Recognition of the ribonuclease VapC by an antibody Fv

The target is VapC from Pseudomonadota, a ribonuclease of the kind found in bacterial toxin–antitoxin systems.

Target sequence: MSYLLDANALIALGWPAHEHHERMIRWFRAHARHGWATTAFTQAAFVRVISQPAFSGRPVAVSDIAEVLLRNTAHPKHRMLPMDFGFEHVLGCCTGGLRGHRQVTDAWLLALAVRHGVRLVTFDSGIGQLFATPDERARYLHTPA

Starting Fv: VH: QVQLVQSGAEVKKPGSSVKVSCKASGGNYLFDIISWVRQAPGQGLEWMGSIDQLFREINYAQKFQGRVTITADESTSTAYMELSSLRSEDTAVYYCARLWGGYLLHWGQGTLVTVSS VL: DIQMTQSPSSVSASVGDRVTITCRASQGINTRLNWYQQKPGKAPKLLIYAADKLQSGVPSRFSGSGSGTDFTLTISSLQPEDFATYYCQQSYSGLTFGQGTKVEIK

Predicted starting complex, target first:
């Protein structure tokens, strides 16, 4: 089973100053040896969020962050998941309903996980509300311990 | 900007072992896969093995299985290749190289190992 | 391990000539085939990856083709700086190299 990392999980994995870095590395070694994935949304967020001085605490060049991303995603067990569907599929995956504007990106990532048969890795247990049933949550979501 | 710096040349007797180091500049590159490739004088390139530090997985070329040991030290960003039971035909330049996706992009400067009686 | 058979072992050519080097894998490797150039005393330099993709900074006179078991590197118009040894290398299972092709300028 491969894992799709949400933006915060990807940042935790790839940015040593992140508060969850050690926890994410330990989880990753234990679970992700059969494959891990990113998508355009999470890669863009990685570069954008870390480049913000409010996040990193200092000026960090976009090109330096992009190099870290490129280095990490060059790993042979990494794949980039294509976004080859529209919002009809996204809405269909939200069996628990899509209600708030802040859920839209999460809904799309969840639809990617369903489309590609992978589990979305997130520290935000609230994303599970997009599914109607515990069986769907267990199949497509994973929260690192 | 990735650089791989290898340990210096060595002269060894048959039957002994050699251990070559390969240090990655710019800190700990946990996601890097380090491969070892040798080249005997006037001969072609020969892959010996690779180490995936992230998942602690090691793959050896069949020819070297049992004689080569590849290790890494995460804290120093250094990979090691040890070749045992040396013979004269093991005289070669030994390279480390970083695997980028599916190809060897960044190469160390090479380490000449000479095996002479 | 997958064996890579490269031919010819050497070629002597003039500036401006078209040079073709072939590489055969002992089993199917899809497009997981790379080409390297090596000059005396230097580490190899990547030219082509994934059978036909040109590495950044490599002149367009170099091209690659093939899939499965049969692959080709072509230099469309040989230049003086192209005398070197060329190696194919599969990345499907392990990282085996062909034995090399030495290209010499007449």
């Amino acid at each position: 089973m491969s894992y799709l990392l949400d933006a915060n999980a990807l940042i935790a994995l790839g940015w040593p100053a992140h508060e969850h870095h050690e926890r994410m590395i330990r989880w990753f070694r234990a679970h992700a040896r059969h494959g891990w994935a990113t998508t355009a949304f999470t890669q863009a967020a990685f570069v954008r969020v870390i480049s913000q001085p409010a996040f990193s605490g200092r000026p960090v060049a976009v090109s330096d962050i992009a190099e870290v991303l490129l280095r990490n995603t060059a790993h042979p067990k990494h794949r980039m998941l294509p976004m080859d569907f529209g919002f009809e599929h996204v809405l269909g995956c939200c069996t628990g309903g899509l209600r708030g504007h802040r859920q839209v990106t999460d809904a799309w990532l969840l639809a990617l996980a369903v489309r590609h048969g992978v589990r979305l890795v997130t520290f935000d247990s609230g994303i599970g509300q997009l599914f109607a049933t515990p069986d769907e949550r267990a199949r497509y979501l994973h929260t690192p311990a | 900007q990735v650089q791989l710096v290898q340990s210096g040349a060595e002269v060894k007797k048959p039957g002994s072992s050699v251990k070559v180091s390969c240090k990655a500049s710019g800190g700990n590159y946990l996601f890097d896969i380090i491969s070892w490739v040798r080249q005997a004088p006037g001969q072609g390139l020969e892959w010996m093995g690779s180490i995936d530090q992230l998942f602690r997985e090691i793959n050896y070329a069949q020819k070297f299985q049992g004689r080569v040991t590849i290790t890494a030290d995460e804290s120093t960003s250094t990979a090691y290749m040890e070749l045992s039971s040396l013979r004269s035909e093991d005289t070669a330049v030994y390279y480390c190289a970083r695997l980028w996706g599916g190809y060897l992009l960044h190469w160390g400067q090479g380490t000449l190992v000479t095996v002479s009686s | 391990d997958i064996q890579m058979t490269q031919s010819p072992s050497s070629v002597s050519a003039s500036v401006g000539d078209r040079v073709t080097i072939t590489c055969r894998a002992s089993q199917g490797i899809n497009t997981r085939l790379n080409w390297y150039q090596q000059k005396p005393g230097k580490a190899p330099k990547l030219l082509i990856y994934a059978a036909d993709k040109l590495q950044s900074g490599v002149p367009s006179r170099f091209s690659g083709s093939g899939s499965g078991t049969d692959f080709t590197l072509t230099i469309s118009s040989l230049q003086p700086e192209d005398f070197a040894t060329y190696y194919c290398q599969q990345s499907y299972s392990g990282l085996t190299f062909g034995q090399g092709t030495k290209v010499e300028i007449k």

The site combines helical residues, including Leu13, Phe28, Arg29 and Arg71, with Trp36 on a strand and loops bearing Arg33, His75, Pro76 and Lys77. Antibody residues take the prefix H: (heavy) or L: (light) and are numbered sequentially along each chain; target residues have no prefix. Every structure and binding outcome here is computed rather than measured. Each mutant is compared with the template, the best design so far.

In H:Y29F+H:F31L+H:F55Y, the original tyrosine grazes Arg71, H:Phe31 lies against Leu13, Trp36 and Asn72, and H:Phe55 sits among Phe28, Arg29, Ala32, Arg33, His75 and Lys77. The mutant is predicted to make a far worse binder. It finds no reliable pose. A smaller side chain at H:31 or an added hydroxyl at H:55 may spoil a close fit, but their effects cannot be separated.

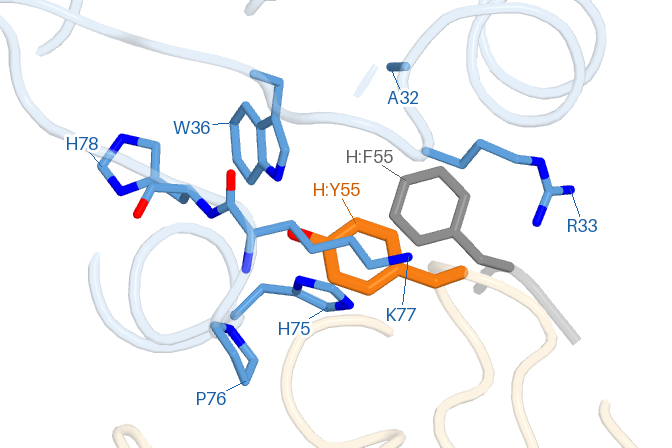
H:F55Y laid onto the template pose near Ala32, Arg33, His75 and Lys77, with the old side chain gray, the new one orange and target residues blue. These views use one predicted model apiece and draw its polar contacts as dashes; the text follows the consensus of the predictions, so the two can differ.

H:N28E+H:G102H replaces two residues with no steady hold on the target. Evaluation predicts that the pair helps binding, and it becomes the template. H:Glu28 forms a backbone hydrogen bond with Arg71, and H:His102 rests against Pro76. Either may contribute, and an acid is plausibly at home on this basic surface.

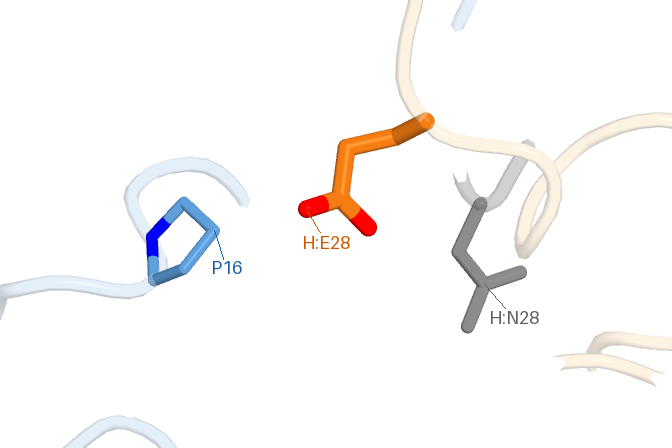
H:N28E, with target Pro16.

H:L54G+H:R56K alters a leucine that contacts Phe28 and His75 and an arginine lying against the like-charged Arg29. The predicted verdict is a loss. The backbone hydrogen bond from H:54 to Arg29 survives, but glycine offers no side chain to the two rings, and lysine preserves the charge conflict. Neighboring contacts shift, and H:Glu57 loses its salt bridge to Lys77. The missing leucine is a likely cause.

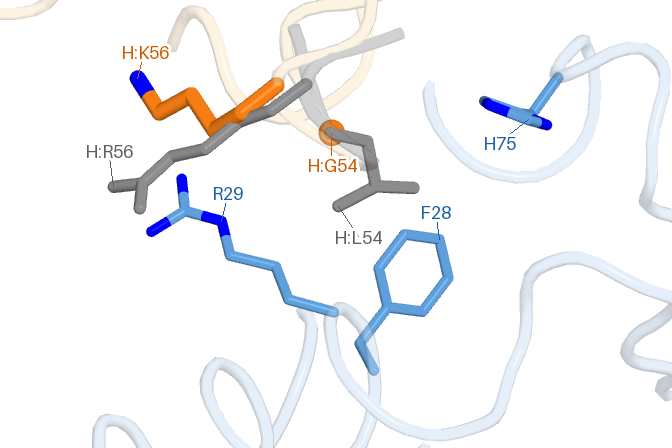
H:L54G+H:R56K, with Phe28, Arg29 and His75.

In H:D52Y+H:G101K, the original aspartate hydrogen-bonds to His75, and the glycine pairs backbone to backbone with Ala74. Against the target, this makes for a worse binder in the prediction. H:Lys101 keeps the backbone bond and adds contact with Ala74, whereas H:Tyr52 only skims His75 and Pro76, and H:Leu54 parts from His75. Losing the short hydrogen-bonding partner of His75 is the likelier explanation.

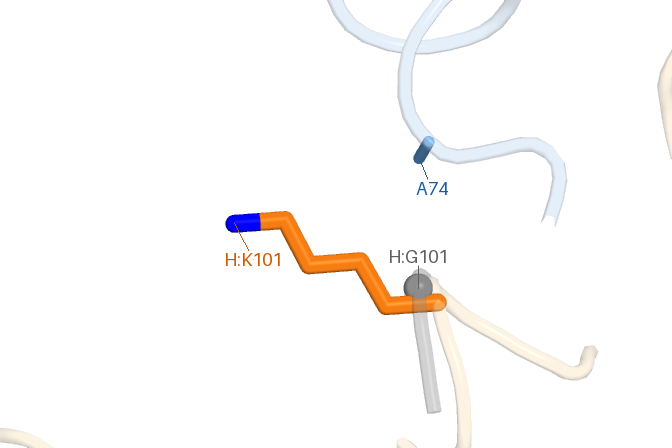
H:G101K, with Ala74.

H:L30M+H:L54E exchanges two leucines, the first lightly touching Ile25 and Arg29, the second seated against Phe28 and His75. Modelled binding suffers badly. No dependable pose emerges. A carboxylate probably suits the face of Phe28 poorly, even with Arg29 nearby, although the methionine may share responsibility.

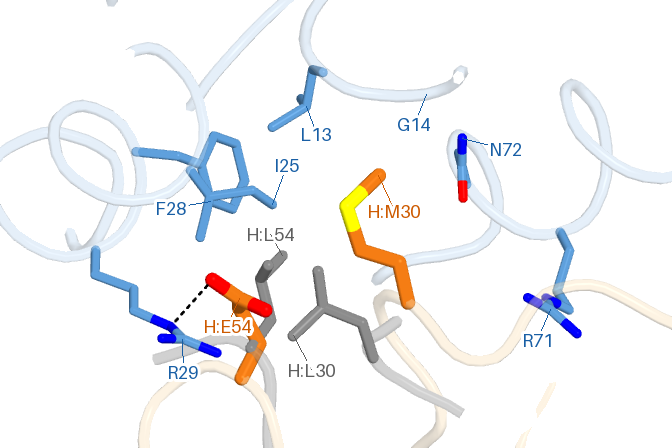
H:L30M+H:L54E, with Leu13, Ile25, Phe28 and Arg29.

H:R98Y+H:H102E removes an arginine pressed against the like-charged Arg71 and the histidine on Pro76. The computed verdict is neutral, so the template stays. H:Tyr98 only brushes Arg71, which gains contact with H:Val2 and a backbone hydrogen bond with H:Ser25, while H:Glu102 finds no steady partner. Relief of repulsion may offset the lost proline contact, or both may matter little.

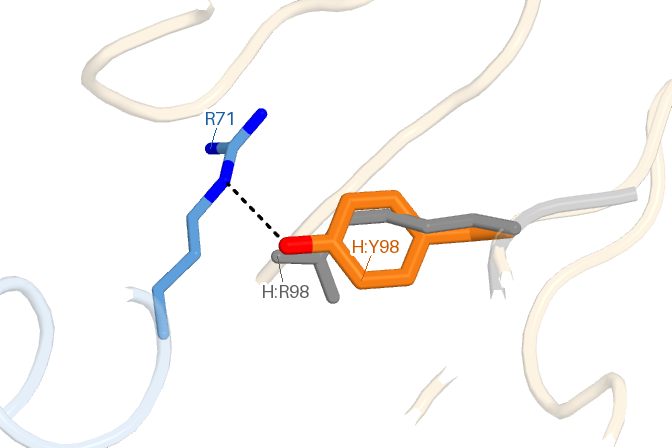
H:R98Y, with Arg71.

H:Q53N+H:H102R shortens a glutamine at the fringe of Arg29 and again replaces the histidine on Pro76. Predicted binding is about the same. H:Asn53 gains a backbone hydrogen bond with Arg29, and H:Arg102 maintains the proline contact. Position H:102 seems tolerant, and the new bond brings no evident benefit here.

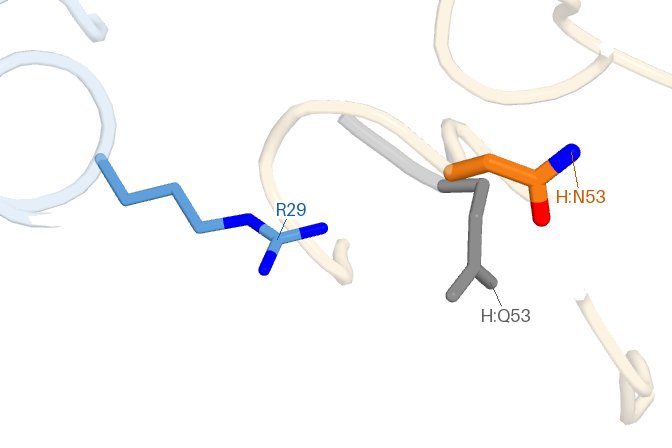
H:Q53N, with Arg29.

H:F55R+H:H102I changes the phenylalanine lodged between Phe28 and the Arg33 and His75 loops, along with the histidine on Pro76. The pair is computed to hurt binding severely. The model settles on no convincing pose. Since H:102 accepts quite different residues, suspicion falls on H:Arg55, which would bring positive charge among Arg29, Arg33 and Lys77.

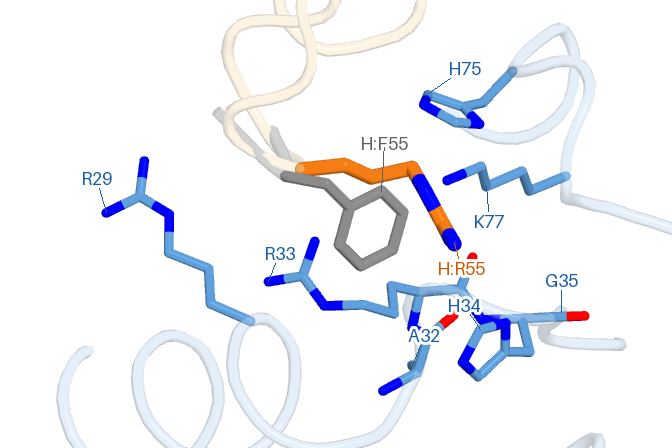
H:F55R laid onto the template pose, with Arg29, Ala32, Arg33, His75 and Lys77.

H:D32E+H:R56N+H:G101D involves an aspartate salt-bridged to Arg71, the arginine beside Arg29 and the glycine bonded to Ala74. The predicted result is neutral. The longer H:Glu32 loses the salt bridge, H:Asn56 removes a charge conflict, and H:Asp101 retains the backbone bond. The electrostatic changes may cancel, and the bond to Ala74 appears indifferent to the side chain.

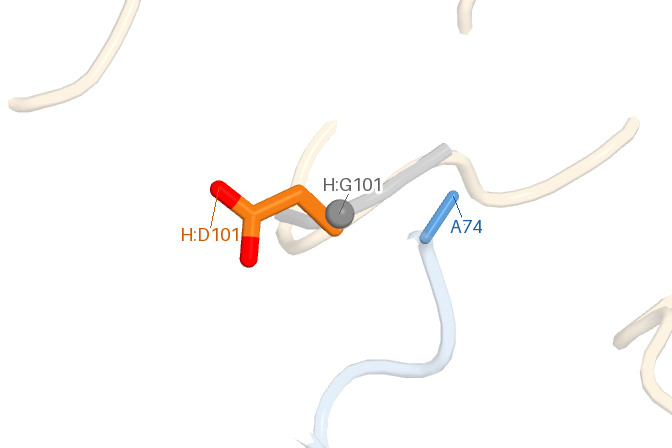
H:G101D, with Ala74.

H:D52Q+H:R98Y replaces the hydrogen-bonding partner of His75 and the arginine beside Arg71. The mutant is expected to be a far worse binder. Its placement on the target is uncertain. H:R98Y was tolerated earlier, which points toward H:52, where the short reach and charge of aspartate may be something neither glutamine nor tyrosine can reproduce.

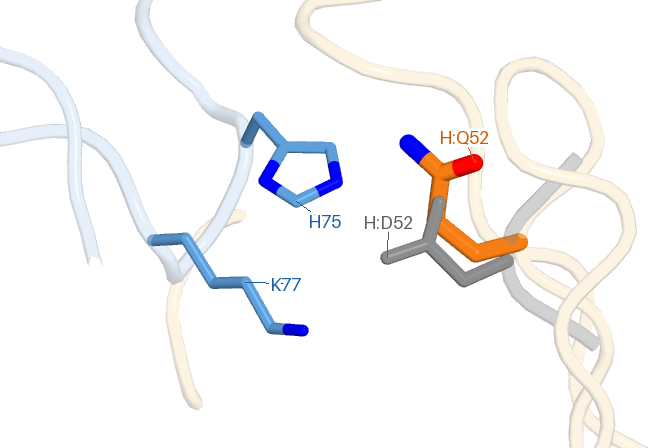
H:D52Q laid onto the template pose, with His75 and Lys77.

In H:G27F+H:E28Q, the original glycine just reaches Arg71, and the glutamate shares a backbone hydrogen bond with it. The pair neither helps nor hurts modelled binding. H:Phe27 meets Val68 and H:Gln28 keeps the bond, while H:Gly26 loses its own backbone bond to Arg71. This looks like an even trade, and the charge at H:28 seems dispensable in this setting.

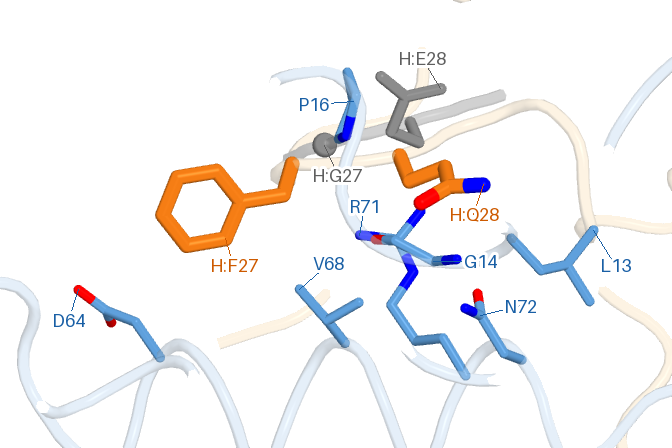
H:G27F+H:E28Q, with Val68, Arg71 and Asn72.

H:F31Q+H:L99Y changes the phenylalanine against Leu13, Trp36 and Asn72 and a leucine on Pro76. The verdict is a large predicted loss. H:Tyr99 still meets Pro76, but H:Gln31 makes no steady contact, and H:Leu30 takes up Leu13 and Asn72 instead. Arg71 loses its bonds with H:Gly26, H:Glu28 and H:Asp32. The aromatic ring probably anchors the whole first heavy-chain loop in a way that an amide cannot.

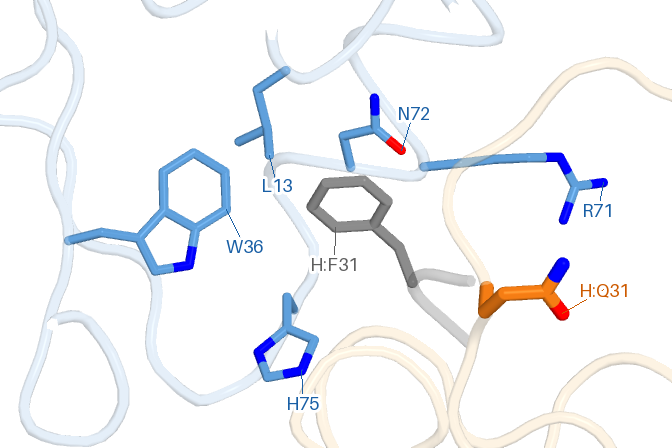
H:F31Q, with Leu13, Trp36, Arg71 and Asn72.

H:I33V+H:Q53N trims an isoleucine lying on His75 and Pro76 and the glutamine at the edge of Arg29. Against the target, this makes for a better predicted binder, which becomes the template. H:Val33 keeps only Pro76, and H:Asn53 again forms its backbone hydrogen bond with Arg29. That bond gave no clear gain before, so valine may ease the fit beside His75, though the contacts alone do not explain the result.

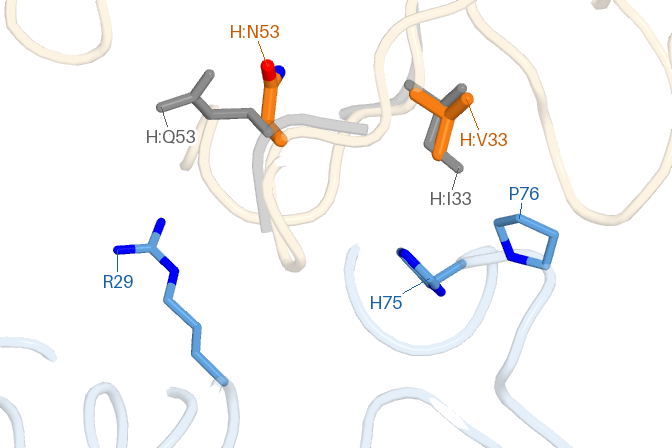
H:I33V+H:Q53N, with Arg29, His75 and Pro76.

H:Y29S+H:N53Q removes the tyrosine grazing Arg71 and reverts the asparagine bonded to Arg29. Computed binding is essentially unchanged, and the template is kept. Serine likewise grazes Arg71, glutamine gives up the hydrogen bond, and H:Leu30 slips from Ile25. Neither the ring at H:29 nor the bond at H:53 appears essential.

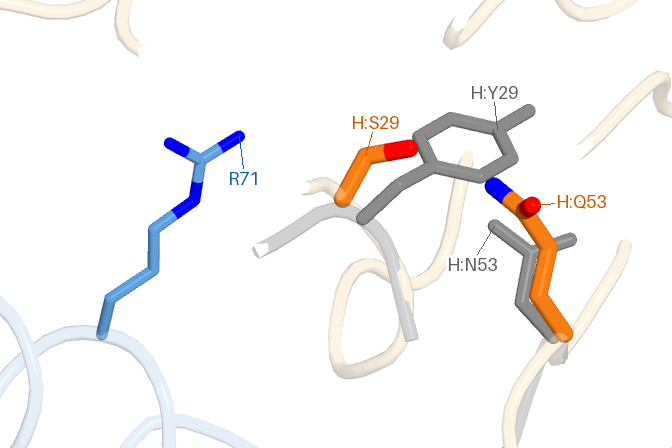
H:Y29S+H:N53Q, with Arg71.

H:G27S+H:R98Y+H:G101K alters the glycine near Arg71, the arginine crowding that same residue and the glycine bonded to Ala74. The predicted verdict is a gain, and the mutant becomes the template. H:Ser27 has no steady contact, H:Tyr98 removes the like-charge pairing, and H:Lys101 lies along Ala74 with the backbone bond intact. H:Glu28 reaches Val68, H:Phe31 reaches Gly14 and H:Phe55 forms a backbone hydrogen bond with Arg33, while H:Gly26 loses its bond to Arg71. Less repulsion and closer packing may act together. H:R98Y and H:G101K each appeared earlier in a losing mutant, both times alongside a replacement of H:Asp52, which strengthens the case for that aspartate.

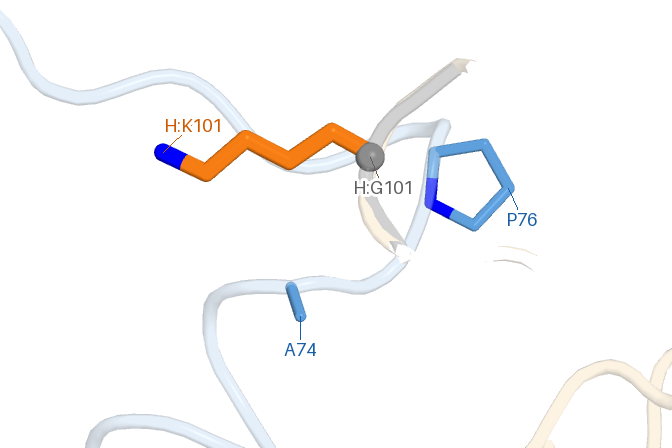
H:G101K, with Ala74 and Pro76.

This template is the best design overall. It carries H:G27S+H:N28E+H:I33V+H:Q53N+H:R98Y+H:G101K+H:G102H, has a confidently modelled interface and is predicted to bind far better than the starting Fv.

Final Fv: VH: QVQLVQSGAEVKKPGSSVKVSCKASGSEYLFDVISWVRQAPGQGLEWMGSIDNLFREINYAQKFQGRVTITADESTSTAYMELSSLRSEDTAVYYCAYLWKHYLLHWGQGTLVTVSS VL: DIQMTQSPSSVSASVGDRVTITCRASQGINTRLNWYQQKPGKAPKLLIYAADKLQSGVPSRFSGSGSGTDFTLTISSLQPEDFATYYCQQSYSGLTFGQGTKVEIK

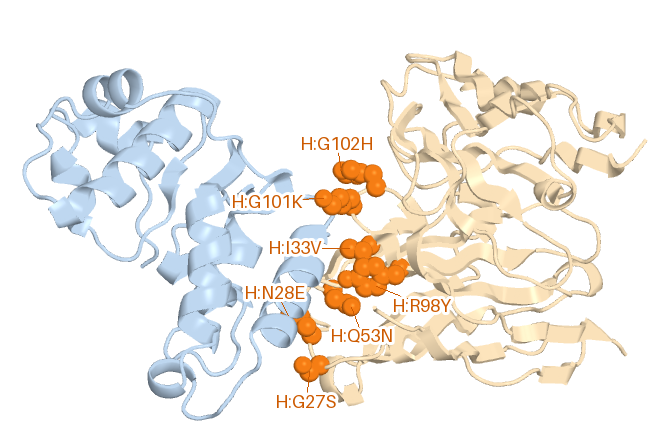
The final complex, with the target pale blue, the binder pale orange and side chains that differ from the start as orange spheres.

The predictions favor a heavy-chain interface built on phenylalanine at H:31 against Leu13 and Trp36, leucine at H:54 against Phe28, phenylalanine at H:55 between the basic loops, and aspartate at H:52 bonded to His75. Every mutant altering one of these fares worse, although always with other mutations present. Around this core, the favored design offers acids to the basic surface: H:Asp32 to Arg71, H:Glu57 to Arg33 and Lys77, and H:Glu74 to Arg29. H:Trp100, never varied, covers Leu70, Arg71 and Ala74.

The room for adjustment lies at the rim, where the favored combinations include a small hydrophobic residue at H:33, an uncharged one at H:98 and a backbone bond from H:101 to Ala74. The predictions argue against polar or smaller replacements for the hydrophobic anchors, a hydroxyl or positive charge at H:55, and longer side chains at H:52.